# Changing a nanobody's side chains against an Mss4-like protein

The target is an Mss4-like protein from Delphacidae.

Target sequence: MEKEQTLNIDELKEENGKNKRKLVCSFCPSVILIAGDGLYTEIEFALPTMTKQKGSDEVVEDQLSRYWRVANMYDFHNVGFSNTVDRNGQKKYLTCAECDMGPIGFFDTETKLSYVALARVKHEQ

Starting nanobody (VHH), numbered sequentially along the chain: QVQLQESGGGLVQAGGSLRLSCAASGSIDSLFVMTWYRQAPGKQREWVATMISSGSTTYASSVEGRFTLSRDNAKNTVYLQMNSLKPEDTAVYYCNLLYDYPRYWGQGTQVTVSS

Predicted starting complex, target first:
């Protein structure tokens, strides 16, 4: 996994802010989102360190700020919900539904917007 | 509870074609994510292809260019057209709804490709 600060945003987003590349799980070959369906968004949100979501109790967080915003969860080709909670119970974590690795992002239950961290997925042509 | 029924499997020679069907019984929302998986003997189940309700499709690299998804909205059915079949495509094929919790796995449909 690349650290967030080493990502070249200009290679990853279109001029209109949309993802130039499809998003692929970092641990299996499944596609999460096709090109054009995510909008680059800077929002401060910490995610727990990636692990197999089943059975993990450790909470070490990565502070992240670079996300693909997805307005309609039915635009995802592959995503699942890992847990109901961030600390406040207002966000759900997103995971790869095929391999259960995550969190790859979060879902805001009030706005119904989903956010996939750039640092938590592969960007493939 | 929506049930999915896979059909269309069979025995075919390498280079041949089959069309699988994934039919939903009962009412579903107009929004869905429907995924095909396959499992060969002695292997883990692997992702094959996905169609979302907008009509967008994605494919595993091992089948891209040979397999094509389509759907008939009136029948709540997604089809997997499999062309240029290879012995490596031999497996039980399953379809599944991504947001159906817990995920339901049917009996699948057997595809056997002889050399």
């Amino acid at each position: 996994m690349e650290k967030e600060q080493t990502l070249n945003i200009d290679e990853l987003k279109e001029e209109n802010g949309k993802n130039k590349r499809k998003l692929v799980c970092s641990f299996c070959p499944s596609v999460i989102l096709i090109a054009g369906d995510g909008l680059y968004t800077e929002i401060e949100f910490a995610l727990p360190t990636m692990t197999k979501q089943k059975g993990s109790d450790e909470v070490v967080e990565d502070q992240l700020s670079r996300y693909w915003r997805v307005a309609n969860m039915y635009d995802f080709h592959n995503v699942g919900f890992s847990n109901t909670v961030d600390r406040n119970g207002q966000k759900k974590y997103l995971t790869c539904a095929e391999c259960d690795m995550g969190p790859i992002g979060f879902f805001d239950t009030e706005t119904k917007l989903s956010y996939v961290a750039l640092a938590r997925v592969k960007h493939e042509q | 509870q929506v049930q999915l029924q896979e059909s269309g499997g069979g025995l075919v020679q390498a280079g041949g074609s089959l069309r699988l069907s994934c039919a939903a019984s009962g009412s579903i929302d107009s929004l869905f994510v429907m995924t095909w998986y396959r499992q060969a003997p002695g292997k883990q189940r692997e992702w094959v292809a996905t169609m979302i309700s907008s009509g967008s499709t994605t494919y595993a690299s091992s089948v891209e260019g040979r397999f094509t998804l389509s759907r008939d909205n009136a029948k709540n059915t997604v089809y997997l057209q499999m062309n240029s079949l290879k012995p490596e495509d031999t497996a039980v094929y399953y379809c599944n709804l991504l947001y159906d919790y817990p995920r339901y796995w049917g009996q699948g449909t057997q595809v056997t490709v002889s050399s």

All structures and binding outcomes here are computed predictions, and none comes from an assay.

## T58L

Here T58L is examined, and predicted binding is greatly diminished by it. The binder's T58, in CDR2, rests against target V31 and H77 and hydrogen-bonds to the histidine. Leucine is larger and has no hydroxyl, so a lost bond, crowding or both could be responsible. The mutant has no reliable placement on the target, and the starting design remains the running best.

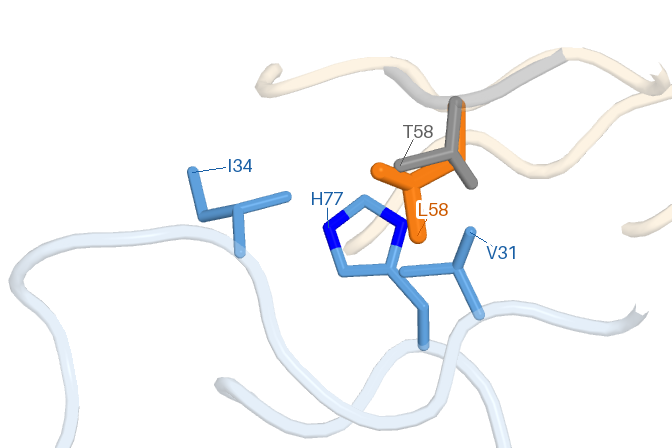
T58L, overlaid on the earlier pose near target V31, I34 and H77, with the old side chain gray, the new one orange and target residues blue. Only one of the repeated predictions is pictured each time, with dashes for its possible hydrogen bonds; the text counts only contacts that most of the models share.

## L31M

What L31M produces is much weaker predicted binding. The binder's L31, in CDR1, lies against Y74, a helical residue of the target. Methionine is also hydrophobic, but it is unbranched and more flexible, which may make it a poorer partner for that ring. No dependable pose emerges, and the contacts don't explain so large a drop. Leucine stays.

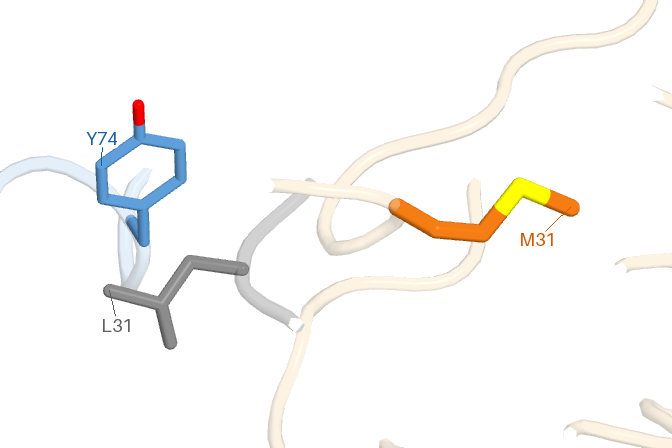
L31M, overlaid on the earlier pose beside target Y74.

## I52F and S53R

When introduced together, I52F and S53R are predicted to impair binding severely. In the binder's CDR2, I52 sits against target D75 and H77, while S53 just grazes target Y74. Both replacements add bulk, and arginine adds a positive charge, so the loop may no longer fit. With no trustworthy pose and both changes made at once, neither can be singled out. Both are dropped.

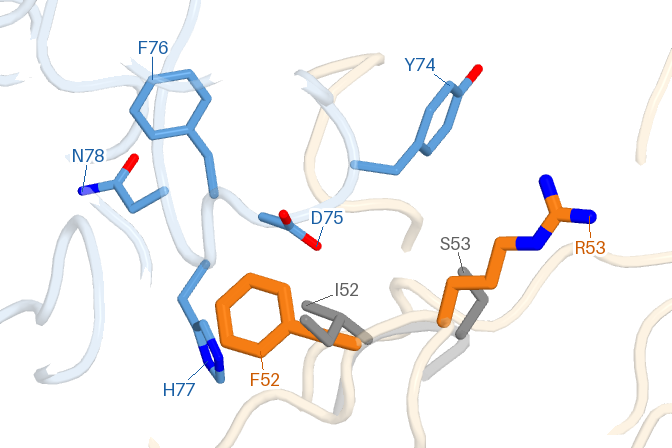
I52F and S53R, overlaid on the earlier pose along target Y74 through N78.

## Y99D

Y99D is expected to weaken binding sharply. The binder's Y99, in CDR3, touches target M73, Y74 and V79 and hydrogen-bonds to the backbone of M73. Aspartate would put a short, charged group by this largely hydrophobic patch, where shedding its water is probably costly. The mutant finds no convincing position on the target and is set aside.

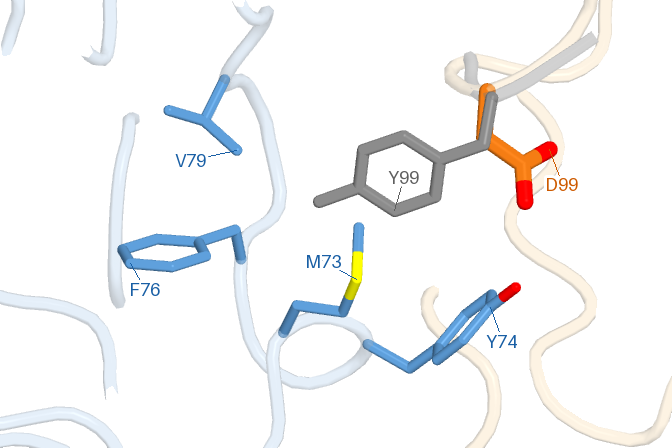
Y99D, overlaid on the earlier pose near target M73, Y74, F76 and V79.

## L31V and Y99W

The binder is changed by L31V and Y99W, and what follows is a large loss of predicted binding. Both original side chains touch target Y74. Valine shortens the reach from CDR1, while tryptophan puts a bigger ring system in CDR3 and removes the tyrosine hydroxyl. Either could upset the fit, and the modelled complex is too uncertain to say more. Neither is kept.

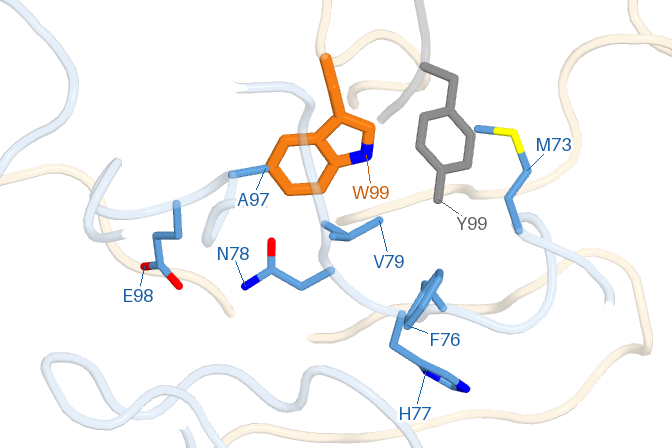
Y99W, overlaid on the earlier pose among target M73, F76 through V79, A97 and E98.

## S56Q

Following S56Q, predicted binding is greatly reduced. The binder's S56, in CDR2, hydrogen-bonds to target H77. Glutamine can form hydrogen bonds too, but its polar group sits much farther from the backbone, and it may simply be too long here. No well-defined pose is obtained, so serine stays.

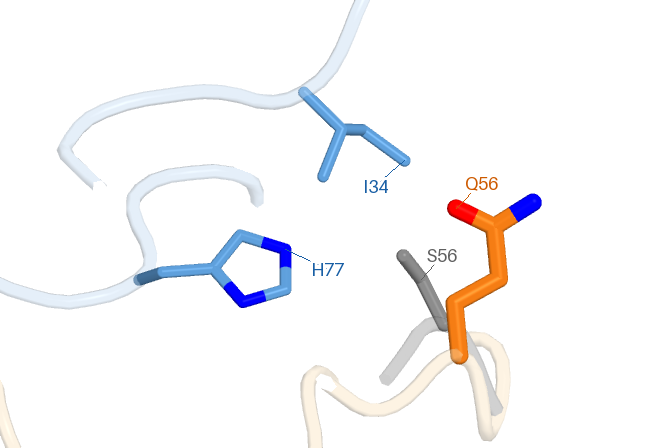
S56Q beside target I34 and H77.

## I52S

Here I52S is examined, and computed binding is strongly diminished by it. Serine removes most of the side chain that the binder holds against target D75 and H77. Its hydroxyl may be too close to the backbone to make up for that with useful hydrogen bonds. The mutant cannot be placed with any certainty and is discarded.

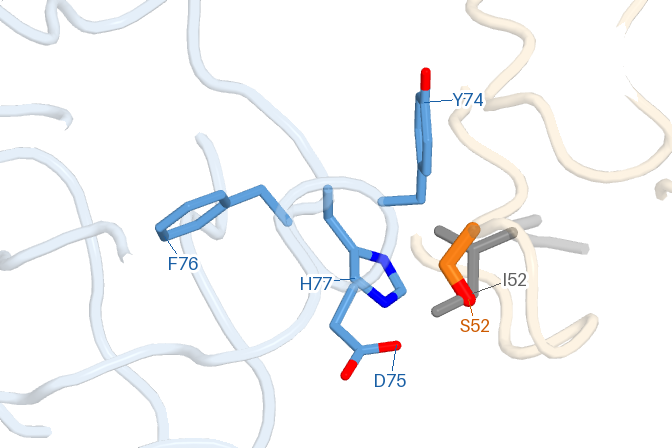
I52S next to target Y74, D75, F76 and H77.

## I52Q and S56N

What I52Q and S56N produce together is far weaker predicted binding. They put amides at two CDR2 positions that meet target H77, replacing a hydrophobic contact at binder position 52 and a serine hydrogen bond at 56. An amide needs partners at the right distance and angle, which these may not find. There is no reliable pose to separate their effects, and the starting design is still the running best.

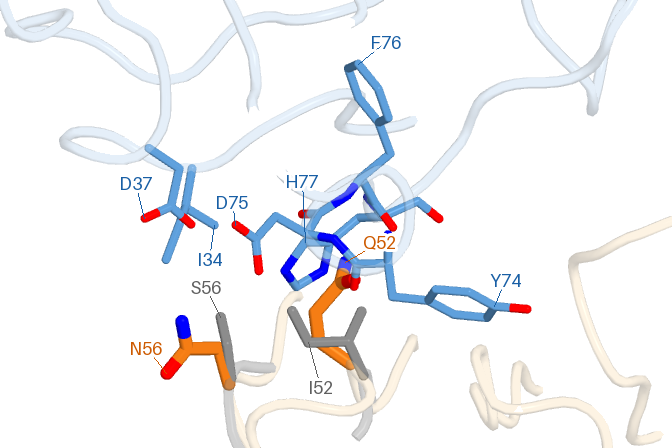
I52Q and S56N, overlaid on the earlier pose near target I34, D37 and Y74 through H77.

## I52L

When introduced into this binder, I52L badly impairs predicted binding. Leucine matches isoleucine in size and hydrophobicity but branches one carbon farther out. That suggests a greasy side chain is not enough against target D75 and H77, although without a credible pose the cause stays open. The change is not kept.

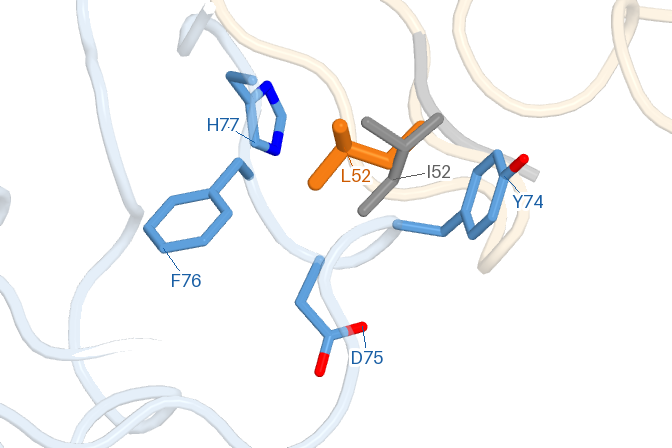
I52L, overlaid on the earlier pose beside target Y74 through H77.

## L31F and I52N

L31F and I52N together are expected to improve binding. The binder's F31 keeps the contact with target Y74, now with an aromatic ring. Its N52 still lies against target D75 and H77, and it adds hydrogen bonds to H77 and to the backbone of D75, which isoleucine's side chain cannot make.

Next door, binder S53 settles against target Y74 and hydrogen-bonds to its backbone, including through a backbone-to-backbone link. Binder V33 loses its contact with target H77. A short amide plausibly suits this polar stretch, but the credit cannot be split between the two changes. Both go forward in the new running best.

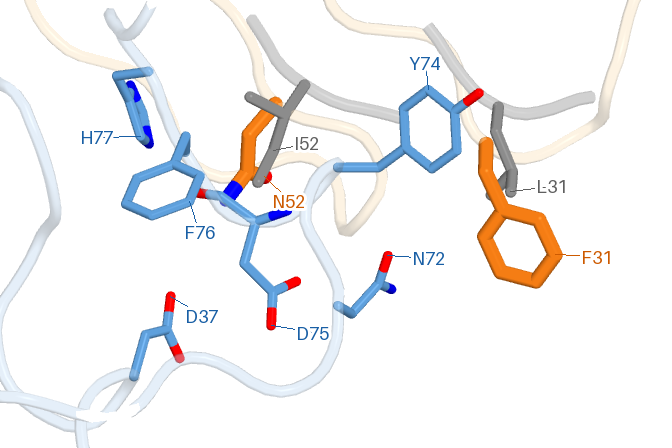
L31F and I52N with target D37, N72 and Y74 through H77.

## S56I

The binder is changed by S56I, and what follows is a steep fall in predicted binding. In the running best, S56 only brushes target I34 and H77. Isoleucine might look like a partner for I34, yet the mutant has no dependable pose. Since glutamine also fares poorly here, a need for a small residue is a reasonable guess, though such slight contacts don't establish it. Serine is retained.

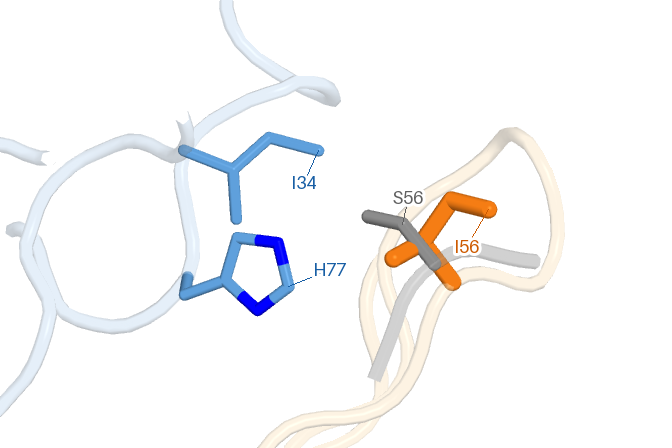
S56I near target I34 and H77.

## T58W

Following T58W, modelled binding is much reduced. The binder's T58 still touches target V31 and hydrogen-bonds to target H77. Like leucine, tryptophan removes the hydroxyl and adds volume, in this case a great deal, and it probably does not fit. Its placement on the target is unresolved, and the running best is unchanged.

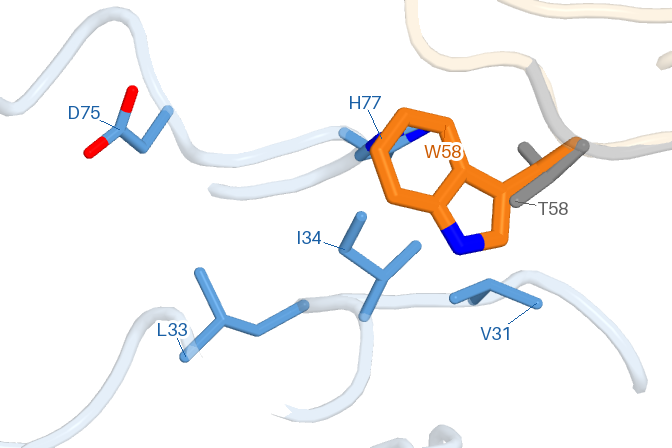
T58W, overlaid on the earlier pose among target V31, L33, I34, D75 and H77.

## Y99H

Here Y99H is examined, and predicted binding is greatly diminished by it. In the running best, Y99 touches target F81 as well as M73, Y74 and V79, and it keeps its hydrogen bond to the M73 backbone. Histidine is shorter and more polar, so, like aspartate, it may be ill suited to these hydrophobic surroundings. No convincing complex results, and the change is dropped.

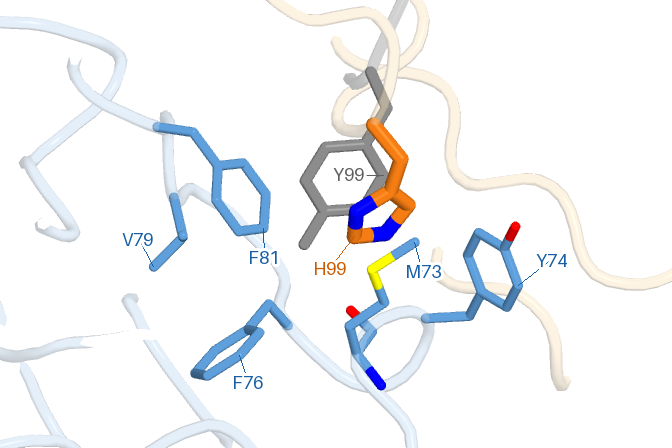
Y99H near target M73, Y74, F76, V79 and F81.

## Y99V

What Y99V produces is tighter predicted binding. Valine gives up the tyrosine's hydrogen bond and nearly all its contacts, making only a glancing one with target Y74. However, the binder shifts on the target and other CDR3 residues take over. Binder Y101 now lies against target M73 and F81, and the backbone of binder D100 hydrogen-bonds to target Y74.

The shift costs one of the hydrogen bonds from binder S53 to the target Y74 backbone, along with the contact between binder L98 and target N78. The likely reading is that a small, nonpolar residue lets the loop settle differently, with another tyrosine covering the hydrophobic patch. This mutant becomes the running best.

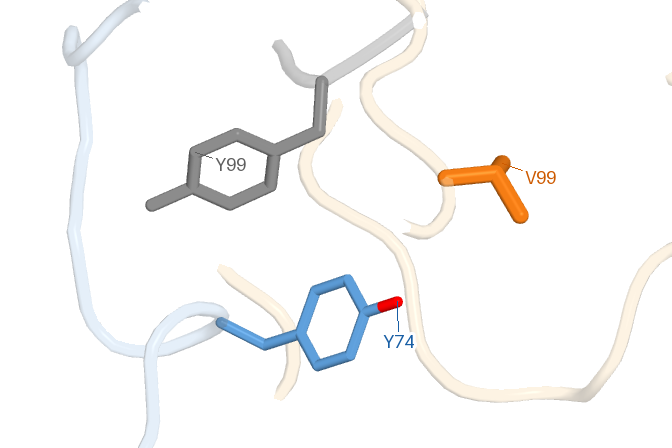
Y99V beside target Y74, with the previous binder overlaid on the new pose.

## T58S

When introduced into this binder, T58S improves predicted binding. Serine keeps threonine's contacts with target V31 and H77, including the hydrogen bond to H77, so the contacts alone don't explain the gain. Losing a methyl group may let the hydroxyl sit more comfortably, which would agree with the results for leucine and tryptophan. S58 is carried into the running best.

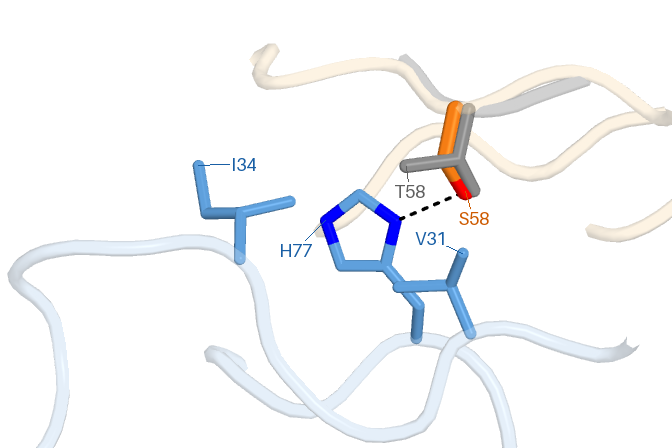
T58S with target V31, I34 and H77.

## N52T

N52T is expected to weaken binding considerably. Threonine still touches target H77, but it loses asparagine's contact with target D75 and the hydrogen bond to that residue's backbone. The damage spreads: binder S53 loses both its contact and its backbone link with target Y74, and binder T50 loses a hydrogen bond to target N78. A regained bond from binder S56 to target H77 does not compensate.

This single change suggests that asparagine's particular reach and geometry help hold CDR2 in place. As with serine earlier, a short hydroxyl side chain seems insufficient. N52 stays.

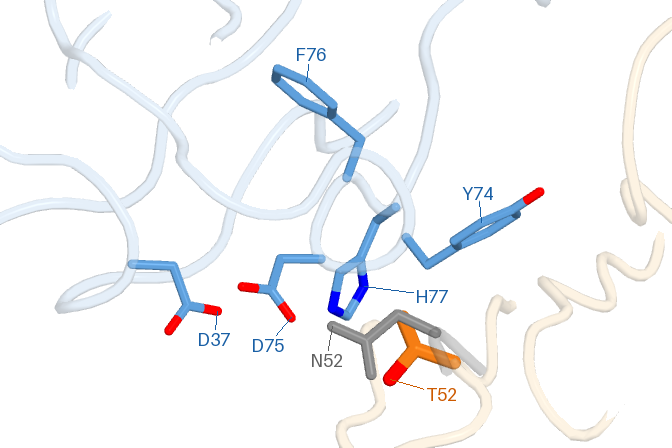
N52T near target D37 and Y74 through H77.

## The overall best design

The best design carries L31F, I52N, T58S and Y99V. It is predicted to bind far better than the starting nanobody, and its modelled interface is well defined.

Final sequence: QVQLQESGGGLVQAGGSLRLSCAASGSIDSFFVMTWYRQAPGKQREWVATMNSSGSTSYASSVEGRFTLSRDNAKNTVYLQMNSLKPEDTAVYYCNLLVDYPRYWGQGTQVTVSS

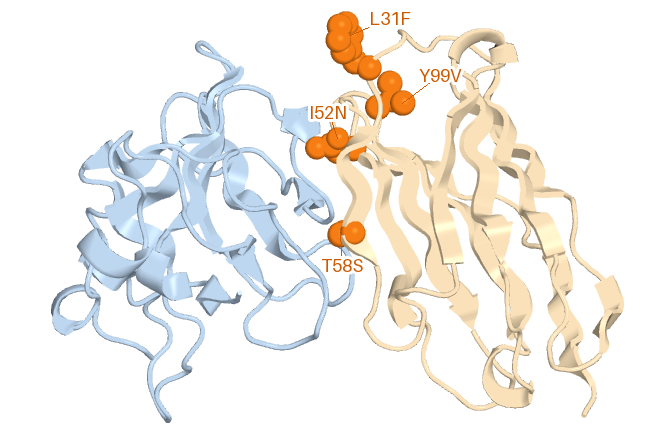
The whole final complex, with the target pale blue, the binder pale orange and the side chains that differ from the start as orange spheres.

## What this target wants from a binder

The predictions favor close, polar pairing between CDR2 and the target's Y74 to N78 stretch. Binder N52 bonds to the backbone of target D75, S53 to the backbone of Y74, T50 to N78 and S58 to H77. Asparagine is the preferred residue among those tried at binder position 52, and a small hydroxyl side chain does best at 56 and 58. Avoid added bulk at those two serines, and don't assume that any polar residue can stand in for the asparagine.

The target's hydrophobic surfaces are covered from CDR1 and CDR3. Binder F31 and V33 meet target Y74, although phenylalanine's own benefit is never isolated, and methionine at 31 fares poorly. With valine at binder position 99, Y101 lies against target M73, F81, K92 and F107, and L98 also touches F81. The predictions favor that small nonpolar residue at 99 over tyrosine, and they disfavor aspartate and histidine there.

The remaining contacts are never varied, so their preferences are unknown. In the binder's framework, W47 spans target P29, S30, V31, N78 and E98, while Y37 and R45 also engage E98. In CDR3, binder R103 bonds to the backbone of target V79 and touches A97. Keeping these is the cautious choice.